A binder for this site on the collagen triple helix repeat protein of Pseudoflavonifractor capillosus faced a surface rich in proline, glycine, leucine and valine, spread over strands and loops. The site had no charged side chains to pair with. The chemical problem was how to recognize a patch made largely of hydrocarbon and exposed backbone.

Target sequence: MAGPTGPTGPTGPTGADGQPGQTGPTGPTGATGPVQPAVYGNFSSSAAQTFSTPLYGSIAFDQFNGKGMTQSASGQYAVIQTAGLYLISFGALTNTQLPHYITISVTPGGYLTWARTPLANGVMVSRTIAVPLLPGFLVGIHVDSADNNTPVSLPATPYYSNAFLTLTLVGPYPLP

Starting minibinder, 64 residues: SEDEEEYKELLKILRPAREYYKENGLTAKELYKFIVKNHGGPGFSRLEEKFKIFKAAFEEVKKE

Backbone model:
Amino acid sequence: MAGPTGPTGPTGPTGADGQPGQTGPTGPTGATGPVQPAVYGNFSSSAAQTFSTPLYGSIAFDQFNGKGMTQSASGQYAVIQTAGLYLISFGALTNTQLPHYITISVTPGGYLTWARTPLANGVMVSRTIAVPLLPGFLVGIHVDSADNNTPVSLPATPYYSNAFLTLTLVGPYPLP
Amino acid sequence: SEDEEEYKELLKILRPAREYYKENGLTAKELYKFIVKNHGGPGFSRLEEKFKIFKAAFEEVKKE
């Protein structure tokens, strides 16, 4: 009796337009799908940060661990080194009460408007998405406000994180 | 100018994957459309203008 073939990697949803926008698998005779090398990054922040009009900005991370990617000099971005489809989990804690949100930014590209995630005062909000990425691409968390006026603050959190960004390579780059 | 700085930034960002583009036969238009669909891009009225800059950088990177 032949064994099953390995599972294919997940396919994620695709996103919408923004401001200045790509592991696993057997029985006695079945082929096993290739095991992907571990490529992942865990970014977190505990320092207080404030974002304000007109541009608000990207969260700076003060801790990083991972393999197969690096952190940008500003601390704000994951720098991709391996082409593929990534699961991205991201979140932040705020101490402000106005209609603020976070999303993923990708350069080249912009802000993933379909992944905007409203912030909630005193609660870590989070979302997981799938994003195709190529070497050299930059990934960060953009903070913004629906009222384009009131500052957004992340409080200092000495015993845990006030924001996190996690990337895991889960499949091949989905060519057009 | 603003366009020159964007071009220079695109060269730096696109350069690491140049062998990937060549090996997979990716065109500037295909990649740009995929980026806009998946990562966001400029507003509708600026898509063609921004594509010209993107294409120039992509083709330069592929030549290198």

All structures and binding outcomes here came from computation, and none was measured.

In the starting model, Ile13 in the binder's helix 1 lay against target Thr107 and Pro108, and the binder's loop residues Pro16 and Ala17 covered target Pro135. From helix 2, binder Tyr20 met target Ala83, Leu134 and Tyr173. Helix 3 laid the binder's Phe34, Ile35, Asn38 and His39 across a surface including target Val106, Pro108, Pro132 and Phe137. This design was the first running best, and a script chose the changes at each step.

## Step 1: L10E and E30L

When L10E and E30L were modeled together, the predicted complex was destabilized. Binder position 10, in helix 1, only grazed target Pro108 as either leucine or glutamate, and position 30, in helix 3, had no lasting contact either way. The contacts did not explain the loss, and both changes were dropped.

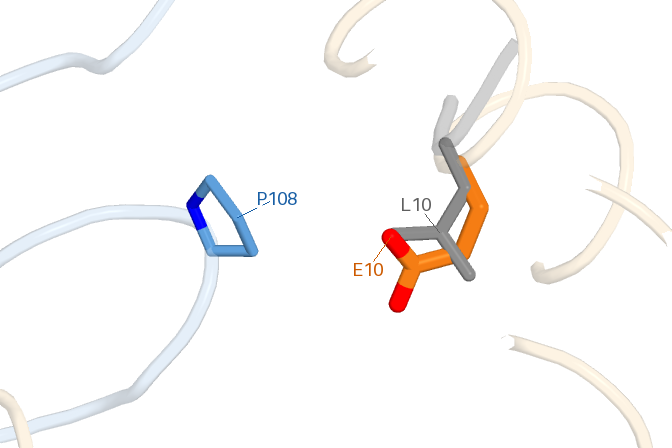
L10E beside target Pro108, with the old side chain in gray, the new one in orange and the target in blue. Here and below, any dashes link polar atoms that lie close in one sampled model; only those that persist from model to model count as bonds in the text.

## Step 2: N38K

N38K seemed to hurt predicted binding badly. The binder's Asn38, in helix 3, had rested on target Pro132, whereas the lysine variant could not be placed reliably on the target. A compact, neutral amide may have suited this spot better than a long, charged side chain. Asparagine stayed.

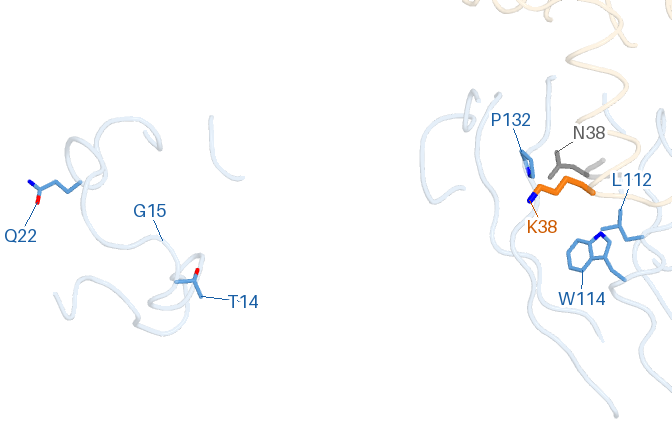
N38K with target residues including Leu112, Trp114 and Pro132.

## Step 3: N38D and G40D

Following N38D and G40D, predicted affinity fell below that of the running best. Binder Asn38 had contacted target Pro132, while Gly40, in the binder's next loop, had brushed target Gly109 through Leu112. The variant's binding geometry was uncertain. Aspartate nearly matches asparagine in shape but adds a charge that is costly to bury, and replacing glycine restricts the backbone. Either effect could have mattered, and neither change was kept.

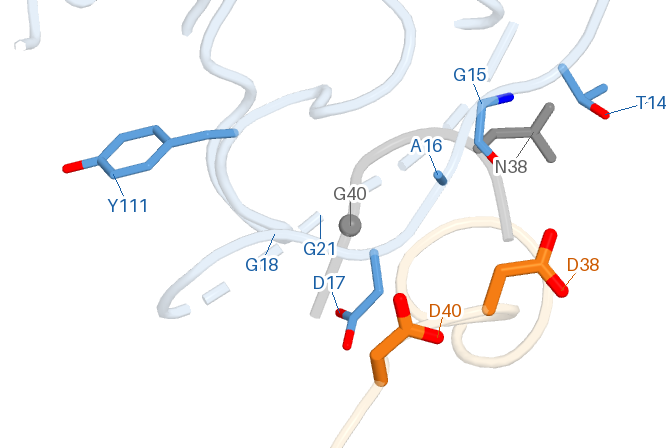
N38D and G40D laid onto the earlier pose, with target residues including Thr14, Asp17 and Tyr111.

## Step 4: A17I and Y20K

Modeling A17I with Y20K gave a less stable predicted complex. Binder Ala17 had sat against target Pro135, and the binder's Tyr20 ring had covered target Ala83, Leu134 and Tyr173. No dependable arrangement emerged for the variant. Isoleucine may have crowded the loop, or lysine may have been a poor substitute for a ring on a nonpolar patch. The pair was discarded.

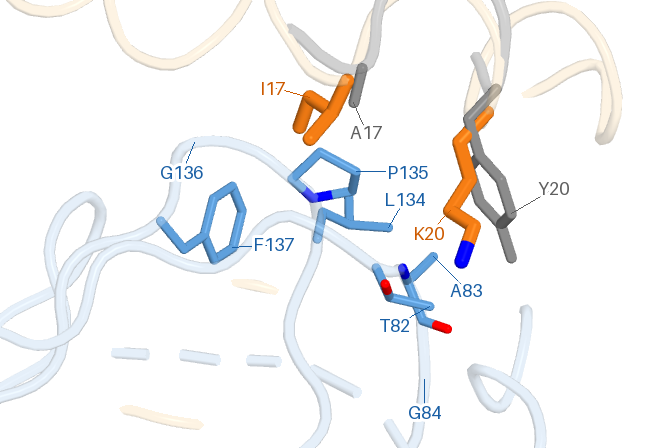
A17I and Y20K superimposed on the earlier pose, near target Ala83, Leu134 and Pro135.

## Step 5: A17S and E30S

A17S with E30S seemed not to matter for predicted binding. Binder Ser17 kept alanine's contact with target Pro135 and added a hydrogen bond to its backbone, while binder Ser30 just reached target Pro176. Elsewhere, binder Ile13 gained target Phe137, binder Leu26 moved from target Leu175 to Pro176, and binder Gly40 formed a backbone hydrogen bond with target Gly110. Interface hydrogen bonds replace bonds to water, which may be why these brought no net gain. The starting design remained the running best.

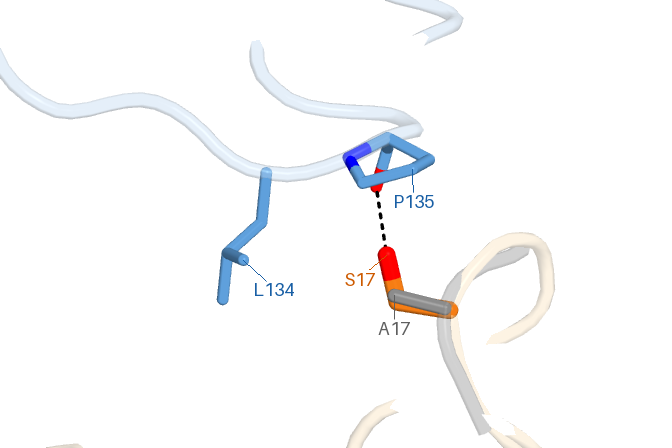
A17S beside target Leu134 and Pro135.

## Step 6: Y21E

Predicted affinity decreased sharply after Y21E. The binder's Tyr21, in helix 2, had made only glancing contact with target Leu134, and the variant had no trustworthy placement. So faint a contact hardly explained the loss. The ring may have supported the binder's own fold, or a carboxylate may have been unwelcome beside leucine. Tyrosine was retained.

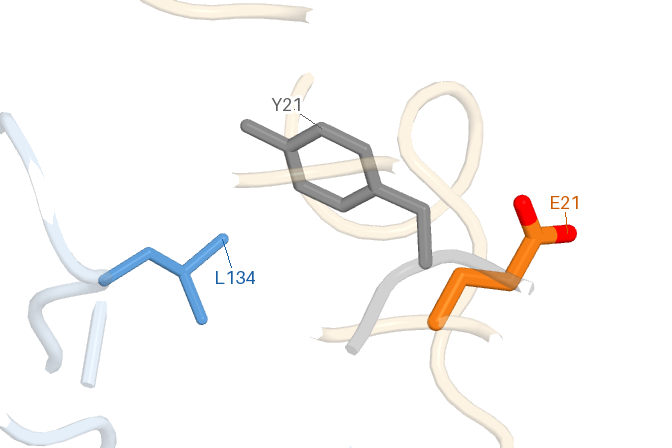
Y21E laid onto the earlier pose, next to target Leu134.

## Step 7: N24G

When N24G was modeled, the predicted complex was strongly destabilized. Binder Asn24, in helix 2, had no persistent target contact in the starting design, and the variant's position was unresolved, so contacts offered no explanation. Glycine tends to loosen helices and may have done so here. The change was dropped.

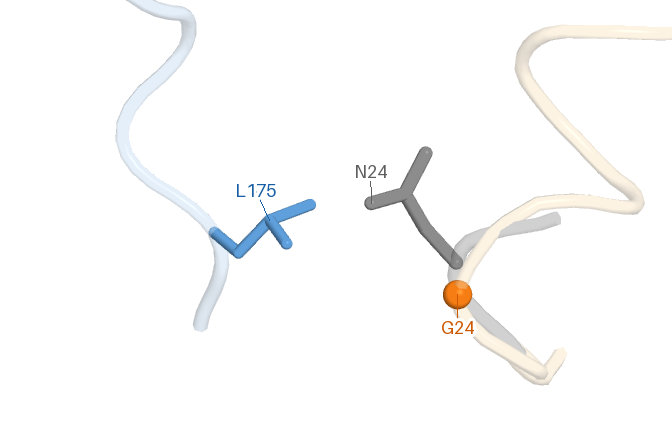
N24G overlaid on the earlier pose, near target Leu175.

## Step 8: I13V

I13V seemed to help predicted binding. In helix 1, binder Val13 kept isoleucine's contacts with target Thr107 and Pro108 and added Leu138. Binder Tyr21 also settled against target Leu134. Valine is branched and nonpolar like isoleucine but one carbon smaller, so it may have let the binder seat more closely. The Val13 design became the running best.

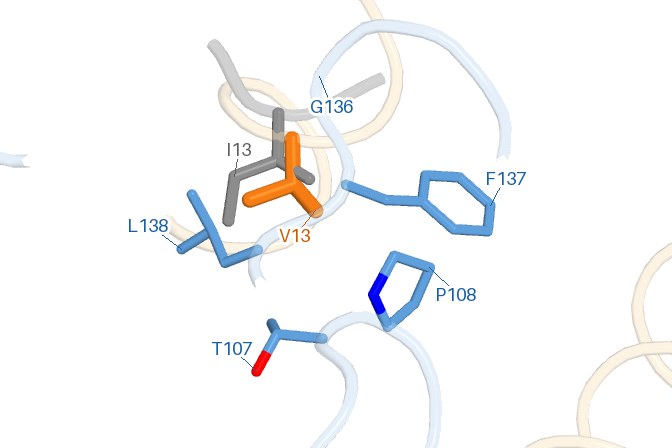
I13V among target Thr107, Pro108, Gly136, Phe137 and Leu138.

## Step 9: N24Q and N38R

With N24Q and N38R, computed affinity dropped far below that of the running best. In the Val13 design, binder Asn24 lay against target Leu175 and binder Asn38 against target Pro132, but the variant could not be positioned with confidence. Both side chains had grown longer. Arginine echoed the lysine of step 2, making charge at position 38 a plausible cause, although glutamine could have contributed. Both asparagines stayed.

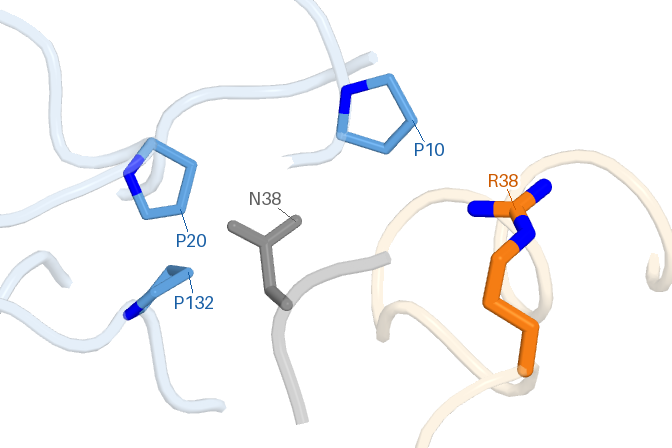
N38R laid onto the earlier pose, with target Pro10, Pro20 and Pro132.

## Step 10: Y20W and L26Y

Introducing Y20W and L26Y greatly destabilized the modeled complex. Binder Trp20 still met target Ala83, Leu134 and Tyr173 but lost Leu175. In the binder's following loop, Tyr26 kept target Pro176, exchanged Leu175 for Tyr173 and hydrogen-bonded to the backbone of target Pro174. Binder Asn24 lost target Leu175 too. The bulkier pair may have pried this region away from that leucine, though neither change could be blamed alone. Both were discarded.

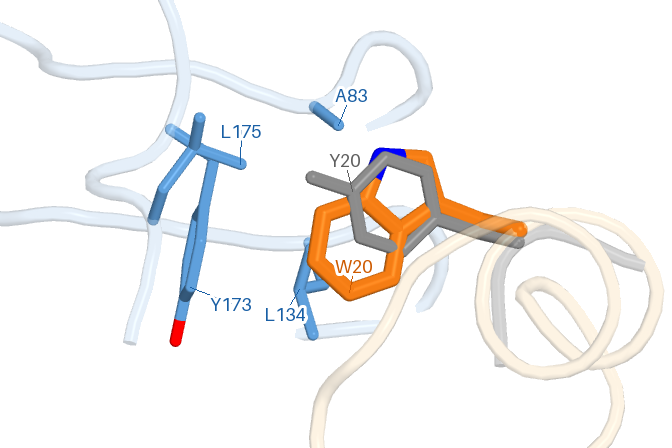
Y20W with target Ala83, Leu134, Tyr173 and Leu175.

## Step 11: K37E

K37E appeared to do great harm to predicted binding. Binder Lys37, in helix 3, had no stable target contact, and glutamate merely skimmed target Trp114. These contacts left the result unexplained. Reversing the charge might have disturbed electrostatics within the binder or at longer range. Lysine was kept.

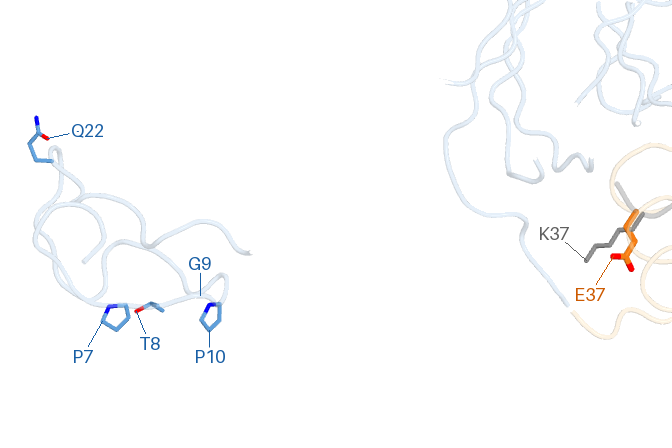
K37E with target Pro7 through Pro10 and Gln22.

## Step 12: L11V and H39F

Expected affinity fell steeply following L11V and H39F. Binder position 11, in helix 1, had no regular target contact before or after. Binder His39 had touched target Val106 and Phe137, with hydrogen bonds to the backbone of target Gly110 and Pro132. Phenylalanine lost those bonds and Phe137, lying against target Val106, Gly109, Leu112, Val131 and Pro132.

Binder Asn38 gained a backbone hydrogen bond with target Trp114, but binder Tyr21 and Ile35 lost target Leu134 and Phe137, respectively. The larger ring may have shifted helix 3, or valine may have weakened helix 1. The running best was unchanged.

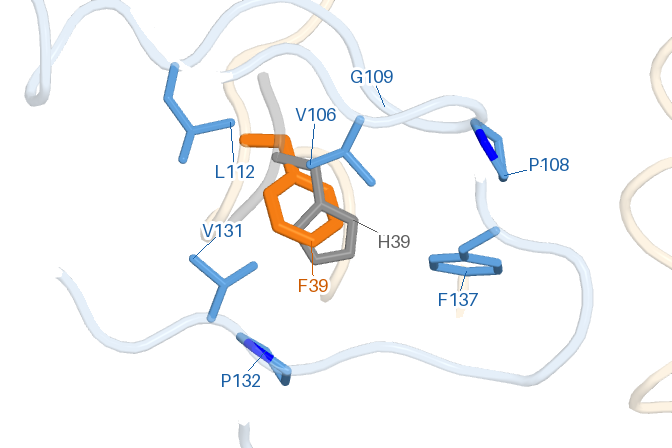
H39F amid target residues including Val106, Leu112, Val131, Pro132 and Phe137.

## Step 13: P16L

When P16L was modeled, the predicted complex became much less stable. Binder Pro16 had fitted against target Pro135 and Gly136, and the leucine variant found no convincing placement. Proline's ring both fixes the backbone and offers a compact nonpolar face, and leucine probably could not fill both roles. Proline stayed.

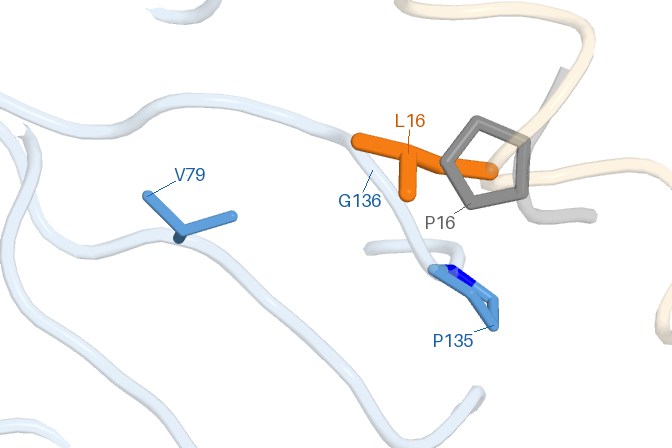
P16L superimposed on the earlier pose, near target Val79, Pro135 and Gly136.

## Step 14: Y20F and H39I

Together, Y20F and H39I seemed to strengthen predicted binding. Binder Phe20 kept tyrosine's contacts with target Ala83, Leu134, Tyr173 and Leu175, suggesting that this packing did not need the hydroxyl. Binder Ile39 gave up histidine's hydrogen bonds and its contact with target Phe137, and nestled against target Val106 and Val131. Binder Gly41 gained a backbone hydrogen bond with target Gly109, while binder Tyr21 lost target Leu134.

A branched aliphatic side chain may have fitted the valines better than a ring, but neither change was tested alone. Both joined Val13 in the new running best.

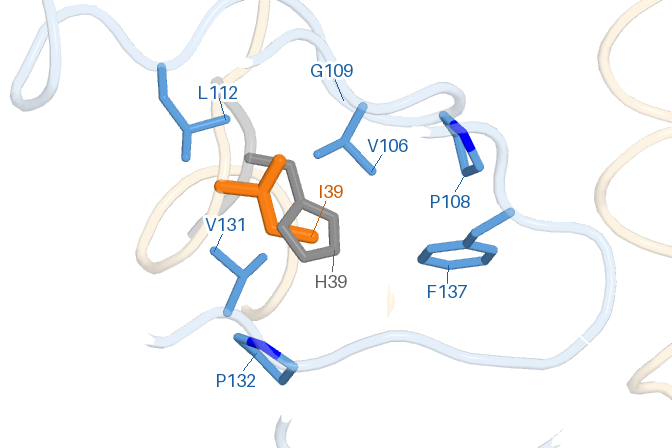
H39I among target residues including Val106, Val131, Pro132 and Phe137.

## Step 15: A17S

Predicted affinity was roughly maintained after A17S. Binder Ser17 traded alanine's packing against target Pro135 for a hydrogen bond to that residue's backbone. Binder Phe54 gained target Pro108, and the bond between binder Gly41 and target Gly109 disappeared. As in step 5, gains and costs apparently balanced, and alanine was kept.

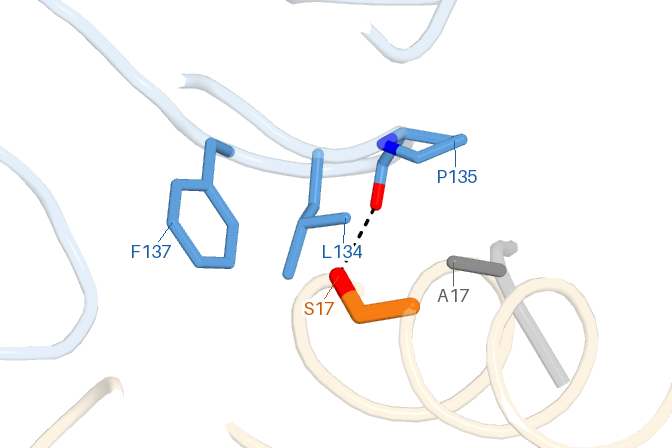
A17S with target Leu134, Pro135 and Phe137.

## Step 16: G43D

When G43D was modeled, the predicted complex was destabilized. Neither residue at this binder loop position made sustained target contact. Binder Leu26 gained target Leu175, and binder Gly41 lost its bond to target Gly109, but that bond had also vanished without penalty in step 15. The contacts therefore gave no clear cause, though the loop may have needed glycine's flexibility. The change was dropped.

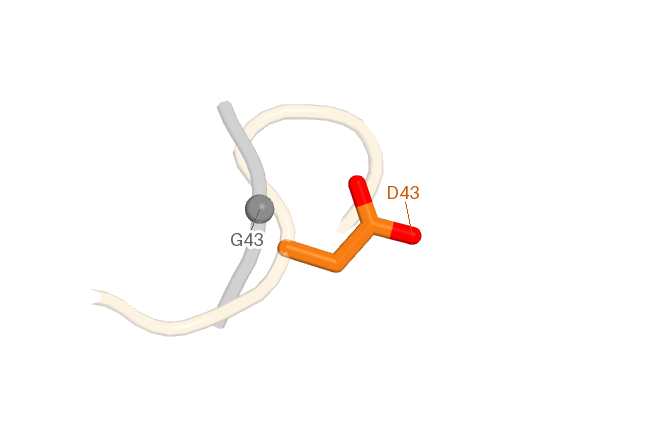
G43D, with no target residue close enough to be drawn.

## What this target wants from a binder

The overall best design came from step 14 and carried I13V, Y20F and H39I. It was predicted to bind far better than the start, with a confidently modeled interface.

Final sequence: SEDEEEYKELLKVLRPAREFYKENGLTAKELYKFIVKNIGGPGFSRLEEKFKIFKAAFEEVKKE

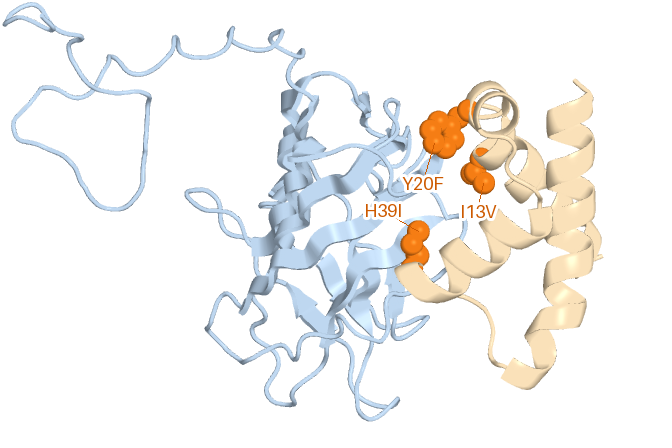
The final complex, with the target in pale blue, the binder in pale orange and the side chains changed by I13V, Y20F and H39I as orange spheres.

The predictions favored closely fitted nonpolar side chains. These were valine at binder position 13 against target Thr107, Pro108 and Leu138, a single aromatic ring at binder position 20 against target Ala83, Leu134, Tyr173 and Leu175, and isoleucine at binder position 39 against target Val106 and Val131. The last two choices were supported only as a pair.

Over target Pro135, the models preferred binder Pro16 followed by a small residue, alanine or serine. Beside target Leu175 and Pro132, they preferred the binder's neutral Asn24 and Asn38. Binder Glu9, Leu26, Phe34 and Ile35 and the backbone of Gly41 completed the interface, though none was varied alone.

The predictions argued against charge at binder positions 21 and 38, against added bulk at 20 and 26 together, and against acidic replacements for binder Lys37 or Gly43, even though those residues lacked firm target contacts. Extra hydrogen bonds did not reliably improve predicted binding, which appeared to depend more on the size and shape of the packed side chains.